Designing a nanobody against a Chloroflexota N-acetyltransferase domain

A tryptophan sits between an aspartate and a lysine on one helix of the target, an N-acetyltransferase domain-containing protein from Chloroflexota. The structures and binding outcomes here are all computed, not measured.

Target sequence: MSTITVRPAAVTDLPALQALDRTDTTEFVWQFSLANDESHLGASFERVRLPRPARLLPMHSLSQLADDAALRALFILAELDEKPCGYLVLGRVHGSMAGLVSDLAVDRSLRRQGIGSALLSAARDWSAKAGIERMLVETHPKNDPAICFCRRNGLAFSGLLDQHYPGLNTALFFGVNLR

Starting nanobody: QVQLQESGGGLVQAGGSLRLSCAASERDLNVFLNGWFRQGPGKEREFAAAIGTSDGITYYADSVKGRFTISRDNDKNTVYLQMNSLKPDDTAVYYCAASHYRIVGSRIKERWFDYWGQGTQVTVSS

Predicted complex (target, then binder):
């Protein structure tokens, strides 16, 4: 029987985390529409199927994790049968009682075994103990697998920041109240 | 650095009960598991019980299931081991321990524990 453990990550873990396959594929994306006129303000996302599956590439370099470790509220690593297989990074949101999961990855070959859920559950538990009142996960509208993951784990659509990413792409936020 | 202090050990007659306490000197938000281990005369130290600090999920060695109950008071940062129906074979030094590991599974390994108490003696007489 396989055992999943979650623990604090250390600098000595970085080589194993750098070796993870953080890529994915998607058959769907979420199209953003903004209503911003005299009488209406609104935003919506519509899930649409792509003509062919698209590849999703990781957005973040792992080398920066060691340099920024003192700035992060939480950096945790998951192991499957004592072998590193995923990680999660959470920071506090300035001026807010919210915590933000800015990165969450599971090795592509080891997905669908509860590793991502174990990482998120550990982050949720830590956040509640730390006095964080709301946990948020940031994701990209192209990342349908991450959106589905958030929803399966009880997180609900919580907001957006238009023009957040380079190229003026919108960020999506999913959240859960911890109180 | 977290320091753990056991208390509540002593001499008790077979069939009796004893409650061990383990107080932590400070709160470590990265501790996900508290546990109790024991070392009997001439034996290797063995797992007895553990509890998750947030989820409250408990784990027991087969030798103590149904007789021992582990619990935690989050406000006091204290872990308890209620030991009932004690037997002479329960005679041991009992160590409390704390781990940075959060477990999804059924096995507890001693090497996962980062902080250890000094131990408290429990002696069960016939």
């Amino acid at each position: 029987m396989s055992t999943i453990t979650v623990r604090p990550a250390a600098v000595t873990d970085l080589p194993a985390l750098q070796a993870l396959d953080r890529t994915d594929t998607t058959e769907f994306v979420w199209q953003f529409s903004l209503a911003n006129d005299e009488s209406h303000l609104g935003a919506s996302f519509e899930r649409v199927r792509l003509p062919r599956p698209a590849r999703l590439l990781p957005m973040h370099s792992l080398s920066q994790l060691a340099d920024d470790a003192a700035l992060r509220a939480l950096f945790i690593l998951a192991e499957l049968d004592e072998k590193p297989c995923g990680y999660l990074v959470l920071g506090r949101v300035h001026g807010s009682m919210a915590g933000l999961v800015s990165d969450l990855a599971v090795d592509r070959s080891l997905r669908r075994q509860g590793i991502g859920s174990a990482l998120l559950s550990a982050a949720r538990d830590w956040s509640a103990k730390a006095g964080i009142e709301r946990m948020l996960v940031e994701t990209h509208p192209k990342n349908d697998p991450a959106i589905c993951f958030c929803r399966r784990n009880g997180l609900a659509f919580s907001g957006l920041l238009d023009q957040h990413y380079p190229g003026l792409n919108t960020a999506l936020f999913f959240g859960v109240n911890l109180r | 650095q977290v320091q753990l202090q056991e208390s509540g050990g002593g001499l008790v007659q077979a069939g009796g009960s004893l409650r061990l306490s383990c107080a932590a000197s400070e709160r470590d938000l990265n501790v996900f598991l508290n546990g109790w281990f024991r070392q009997g005369p001439g034996k290797e130290r063995e797992f007895a019980a553990a509890i998750g600090t947030s989820d409250g999920i408990t784990y027991y060695a087969d030798s103590v299931k149904g007789r021992f109950t582990i619990s935690r008071d989050n406000d006091k940062n204290t872990v308890y081991l209620q030991m009932n129906s004690l037997k002479p074979d329960d005679t041991a030094v009992y160590y409390c321990a704390a781990s940075h590991y959060r477990i999804v599974g059924s096995r507890i390994k001693e090497r996962w524990f980062d902080y250890w108490g000094q131990g408290t003696q429990v002696t069960v007489s016939s």

Numbering runs sequentially along each chain. Every mutation is in the nanobody, and each candidate is compared with the baseline, the best design so far. The starting design has no reliably modelled pose.

Which way does predicted affinity move on changing tyrosine 101 to phenylalanine and lysine 109 to glutamate, two CDR3 residues with no known contacts?

Prediction: Downward. Removing a hydroxyl and reversing a charge leaves the pose unresolved, so no contact explains the drop.

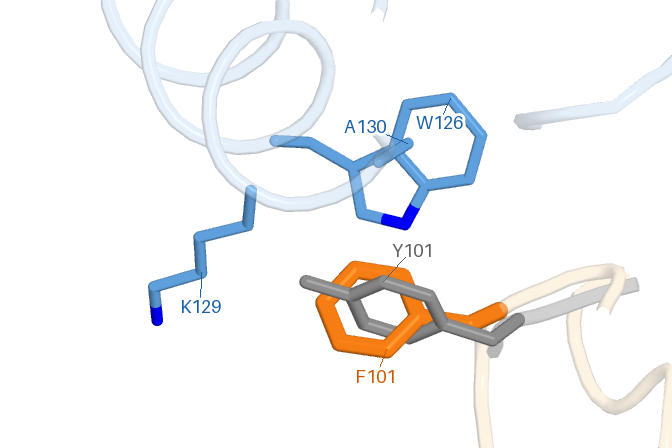
Tyrosine 101 to phenylalanine near target Trp126, Lys129 and Ala130, with the old side chain overlaid in gray, the new in orange and the target in blue. Throughout, dashed lines are the polar contacts of just the one model drawn; a bond that most other predictions lack is treated as absent in the text.

Is tighter binding expected from tyrosine 101 to threonine with arginine 102 to asparagine, again in the unplaced CDR3?

Prediction: No, binding is weaker. These smaller polar residues also yield no dependable pose, and the cause is unclear.

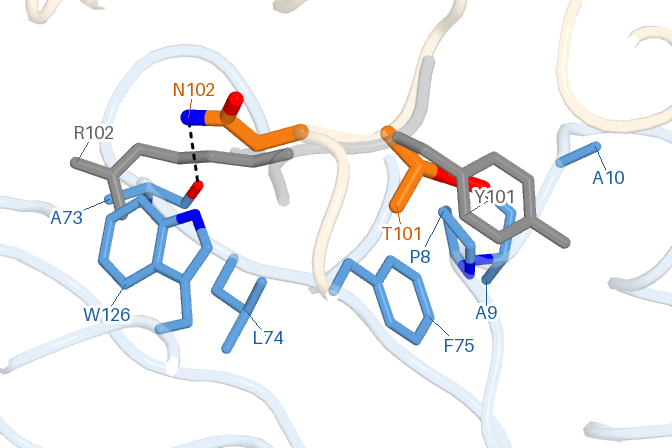
Tyrosine 101 to threonine and arginine 102 to asparagine, overlaid near target Pro8, Leu74 and Trp126.

Would serine 54 to histidine, at a CDR2 position with no established partner, improve on the baseline?

Prediction: Yes, greatly. A confident pose appears, with His54 against the target's helical Asp125 and Lys129. The ring probably offers these long or charged neighbours a polar surface that serine is too small to supply. This becomes the baseline.

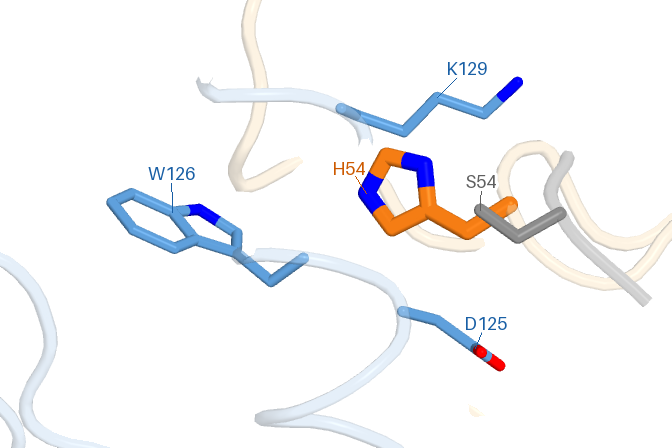
Serine 54 to histidine beside target Asp125, Trp126 and Lys129.

Arg27 in CDR1 has no stable contact, while Tyr101 lies against target Thr5 and Arg7 and hydrogen-bonds to the latter. Is arginine 27 to methionine with tyrosine 101 to phenylalanine deleterious?

Prediction: Yes, severely, and the pose becomes uncertain. Phenylalanine may suit this polar patch poorly, but the mutation at 27 could also be responsible.

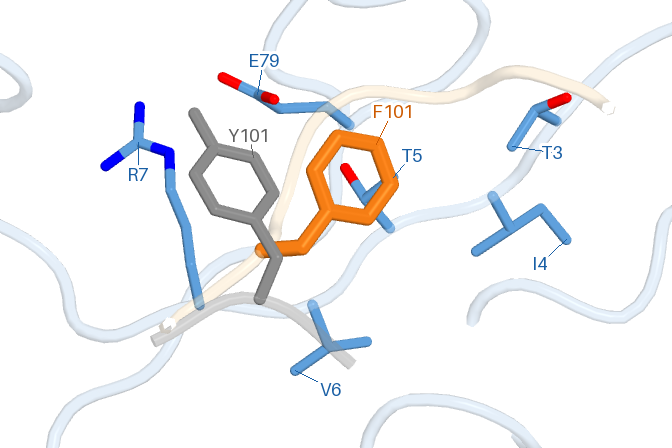
Tyrosine 101 to phenylalanine, laid onto the earlier pose by target Thr5, Arg7 and Glu79.

Arg102 pairs backbones with target Val6, touches Val6 and Ala122, hydrogen-bonds to Ser121 and forms a salt bridge with Asp125. Arg107, also in CDR3, has no lasting partner. Where does predicted affinity go with arginine 102 to tyrosine and arginine 107 to asparagine?

Prediction: Upward. Tyr102 keeps the backbone bond and rests on Val6, Ser121 and Ala122, while Asn107 stays free. In CDR1, Leu29 trades a backbone hydrogen bond to target Trp126 for one to Lys129, Val31 also bonds to Lys129, and Phe32 reaches Ala122. The binder's Val104 stops packing on target Ile4. A ring may cover these small residues well enough to outweigh the lost salt bridge, though neither mutation is tested alone. Both carry forward.

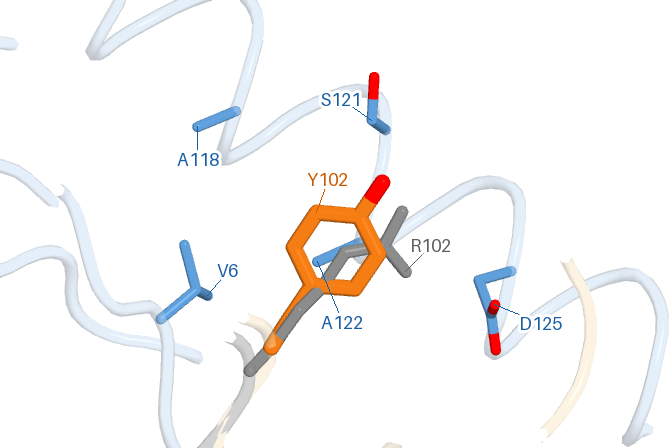
Arginine 102 to tyrosine among target Val6, Ser121, Ala122 and Asp125.

Val104 in CDR3 pairs backbones with target Ile4 and touches Ala118. Does the model favor valine 104 to isoleucine over the baseline?

Prediction: No, binding is much weaker, with no trustworthy pose. The space between strand and helix may be too tight for one more carbon.

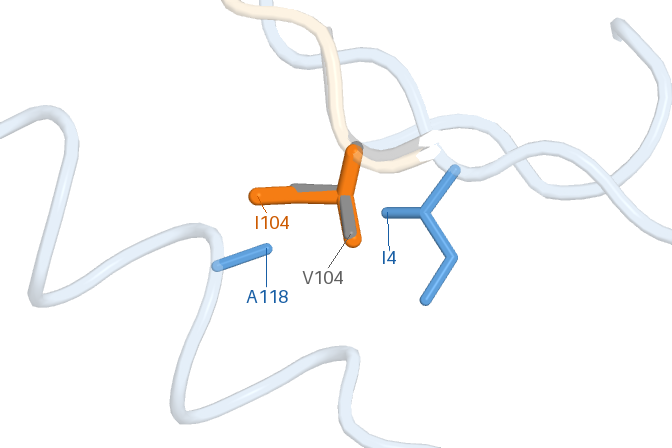
Valine 104 to isoleucine by target Ile4 and Ala118.

Phe32 in CDR1 rests on target Ala122, Asp125 and Trp126. Would phenylalanine 32 to tyrosine be an upgrade?

Prediction: No, a setback. Tyr32 hydrogen-bonds to the Ala122 backbone but leaves Trp126. Packing also lapses between binder His54 and target Lys129, and between binder Arg111 and target Glu82. The hydroxyl seems to shift the ring away from a more valuable aromatic contact.

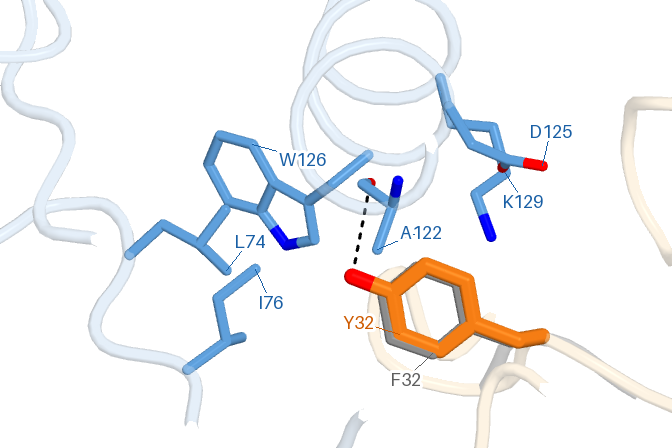
Phenylalanine 32 to tyrosine beside target Ala122, Asp125 and Trp126.

Tyr102 covers target Val6, Ser121 and Ala122, and Gly105 in CDR3 only grazes Thr3. Is tyrosine 102 to lysine with glycine 105 to serine harmful?

Prediction: Yes, very. Lys102 keeps the backbone bond and forms a salt bridge with Asp125, but packs only on Ala122. Ser105 bonds to the backbones of target Ser2 and Ile4, and Val104 packs on Ile4 again. Meanwhile, Leu29 and Val31 lose their bonds to Lys129, and Phe32 leaves Ala122. The new bonds apparently cannot make up for CDR1's poorer hold on the helix, and either mutation could be the cause.

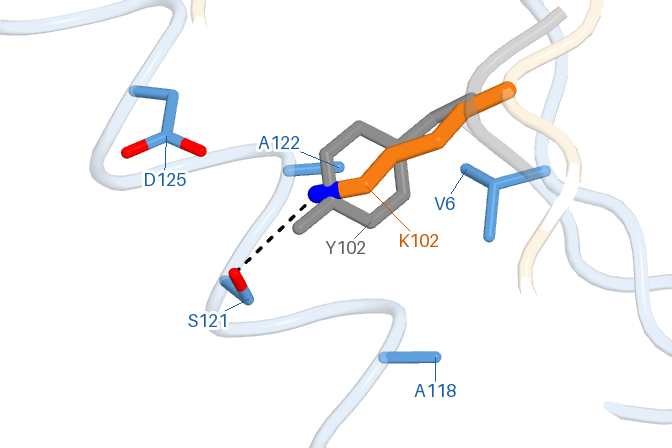
Tyrosine 102 to lysine among target Val6, Ala122 and Asp125.

Leu29 lies against target Trp126, Lys129 and Ala130, with a backbone bond to Lys129. Arg111 in CDR3 forms a salt bridge with Glu82 in a target loop. How does predicted affinity respond to leucine 29 to histidine and arginine 111 to serine?

Prediction: It falls sharply, and no clear pose remains. Losing a hydrophobic contact, a charge pair or both could account for this.

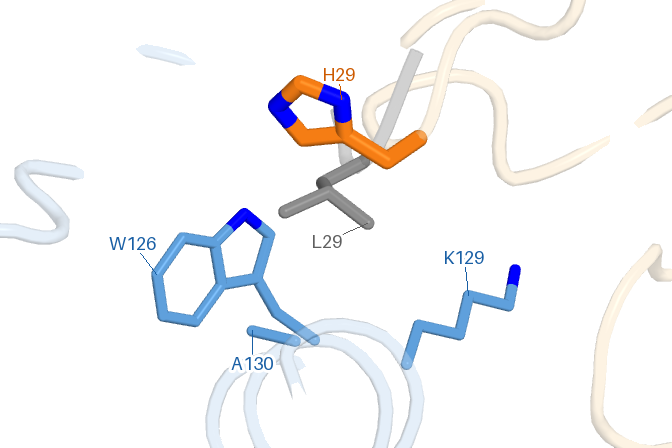
Leucine 29 to histidine by target Trp126, Lys129 and Ala130.

Leu29 and Phe32 both touch target Trp126. Is binding expected to tighten with leucine 29 to tyrosine and phenylalanine 32 to glutamine?

Prediction: No, it is far weaker, and the model cannot place the nanobody confidently. One mutation adds bulk and the other replaces a ring with an amide, plausibly spoiling the nonpolar fit around the tryptophan.

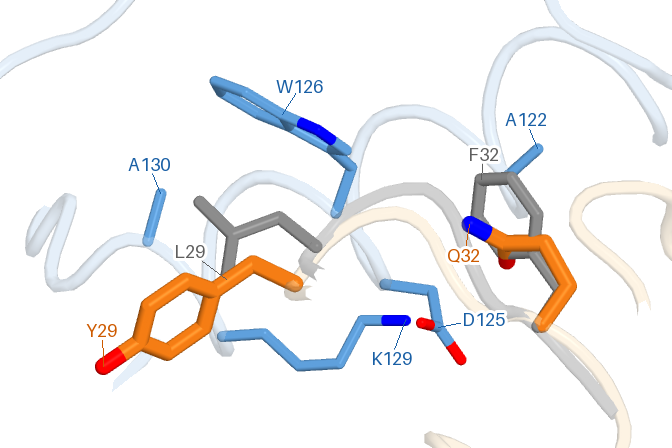
Leucine 29 to tyrosine and phenylalanine 32 to glutamine, laid onto the earlier pose around target Trp126 and Lys129.

Tyr101 touches target Thr5 and Arg7, and Tyr102 spans Val6, Ser121 and Ala122. Would tyrosine 101 to asparagine with tyrosine 102 to phenylalanine make a better design?

Prediction: No, a large setback, without a dependable pose. Asparagine may be too short to lie along the strand, or the hydroxyl at 102 may matter; the pair cannot distinguish these.

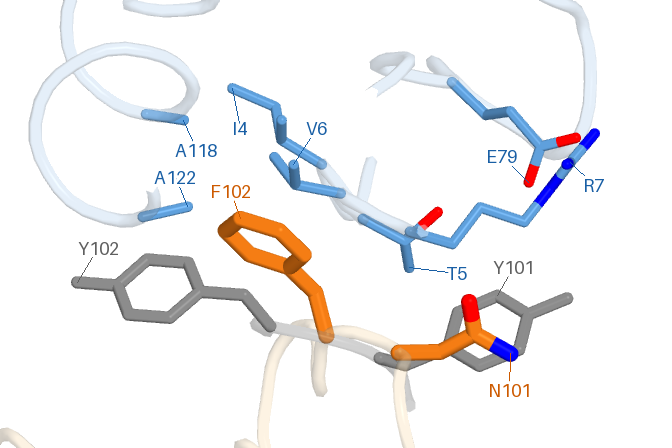
Tyrosine 101 to asparagine and tyrosine 102 to phenylalanine, laid onto the earlier pose by target Thr5, Arg7 and Ala122.

Is valine 104 to phenylalanine, where the binder meets target Ile4 and Ala118, detrimental?

Prediction: Yes, strongly, and the pose is no longer credible. As with isoleucine, a larger side chain probably crowds the backbone pairing.

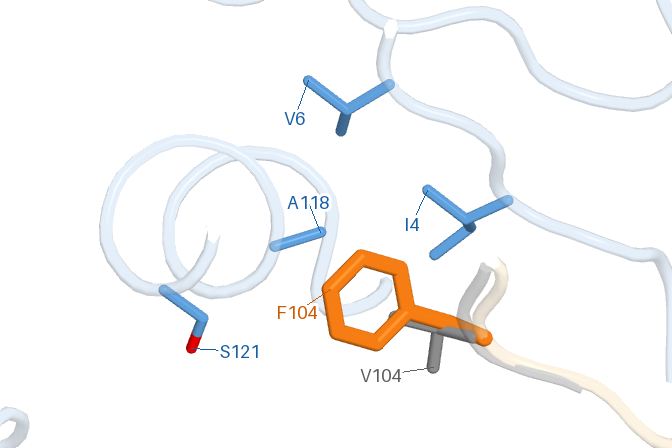
Valine 104 to phenylalanine among target Ile4, Val6, Ala118 and Ser121.

Which way does phenylalanine 32 to asparagine, at the contact with target Ala122, Asp125 and Trp126, move predicted affinity?

Prediction: Steeply down, leaving no reliable pose. A small amide presumably cannot cover the helix as a ring does, which fits the milder loss with tyrosine.

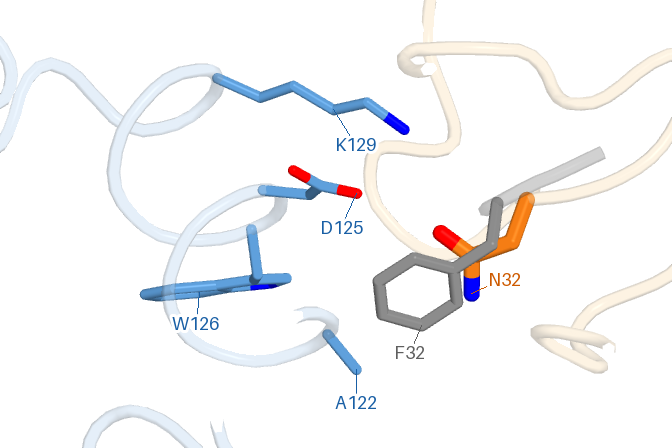
Phenylalanine 32 to asparagine by target Ala122, Asp125 and Trp126.

Tyr101 rests on target Thr5 and Arg7. Is tyrosine 101 to arginine modelled to bind more tightly?

Prediction: Yes. Arg101 keeps both contacts and adds a salt bridge with target Glu79. That reach probably outweighs its closeness to the like-charged Arg7, along with the packing that binder Tyr102, Ile103 and Arg111 lose on Val6, Thr5 and Glu82, respectively. This becomes the baseline.

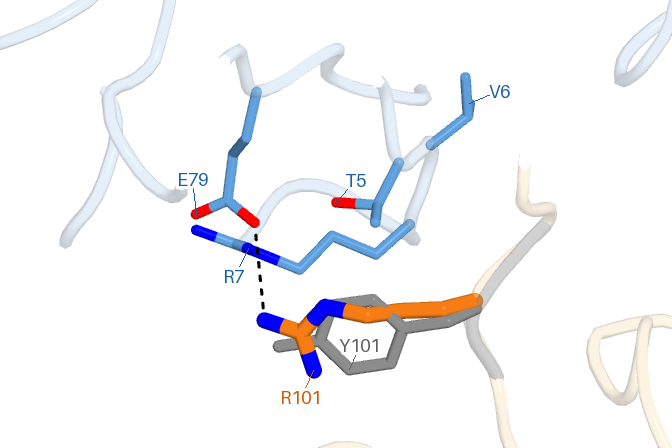
Tyrosine 101 to arginine among target Thr5, Arg7 and Glu79.

With Arg101 in place, Val104 still meets target Ile4 and Ala118. Would valine 104 to isoleucine improve this baseline?

Prediction: No, a major setback. Ile104 keeps the backbone bond but packs on Ile4 instead of Ala118. His54 and Arg101 gain hydrogen bonds to target Asp125 and Thr5, and binder Asp55 moves away from the like-charged Asp125. These apparent gains leave the size of the drop unexplained, though a poor fit at Ala118 may contribute.

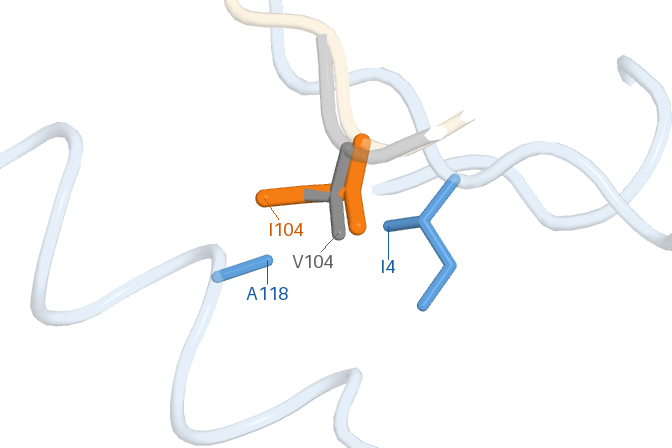
Valine 104 to isoleucine beside target Ile4 and Ala118.

The best design, predicted to be far better than the start and to have a confident interface, combines serine 54 to histidine, tyrosine 101 to arginine, arginine 102 to tyrosine and arginine 107 to asparagine.

Final nanobody: QVQLQESGGGLVQAGGSLRLSCAASERDLNVFLNGWFRQGPGKEREFAAAIGTHDGITYYADSVKGRFTISRDNDKNTVYLQMNSLKPDDTAVYYCAASHRYIVGSNIKERWFDYWGQGTQVTVSS

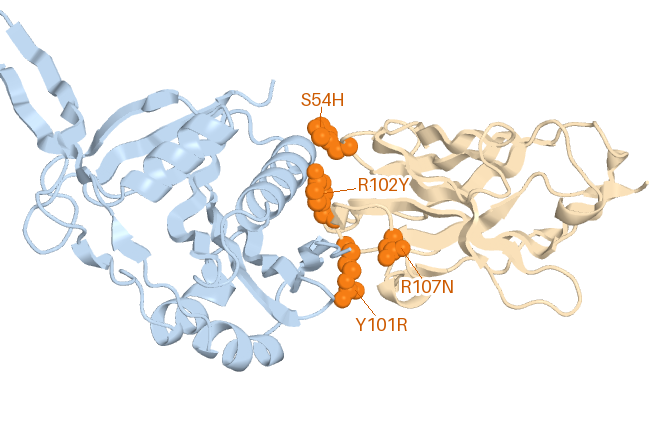
The final complex, with the target pale blue, the nanobody pale orange and the mutated side chains as orange spheres.

What does this target want from a binder? The predictions favor holding its helix and neighbouring strand together. On the helix, they favor histidine at binder position 54 against Asp125, Ala128 and Lys129, with hydrophobic Leu29 and Phe32 around target Trp126. Along the strand, binder positions 102 and 104 pair backbones with Val6 and Ile4, while tyrosine at 102 covers Ser121 and Ala122 and a compact valine at 104 meets Ala118. Positive side chains suit the target's glutamates: binder Arg101 reaches Glu79, and Lys109 and Arg111 pair with Glu82, though those two are never tested alone.

The predictions argue against enlarging position 104, making position 32 more polar, or trading snug packing for extra hydrogen bonds and salt bridges.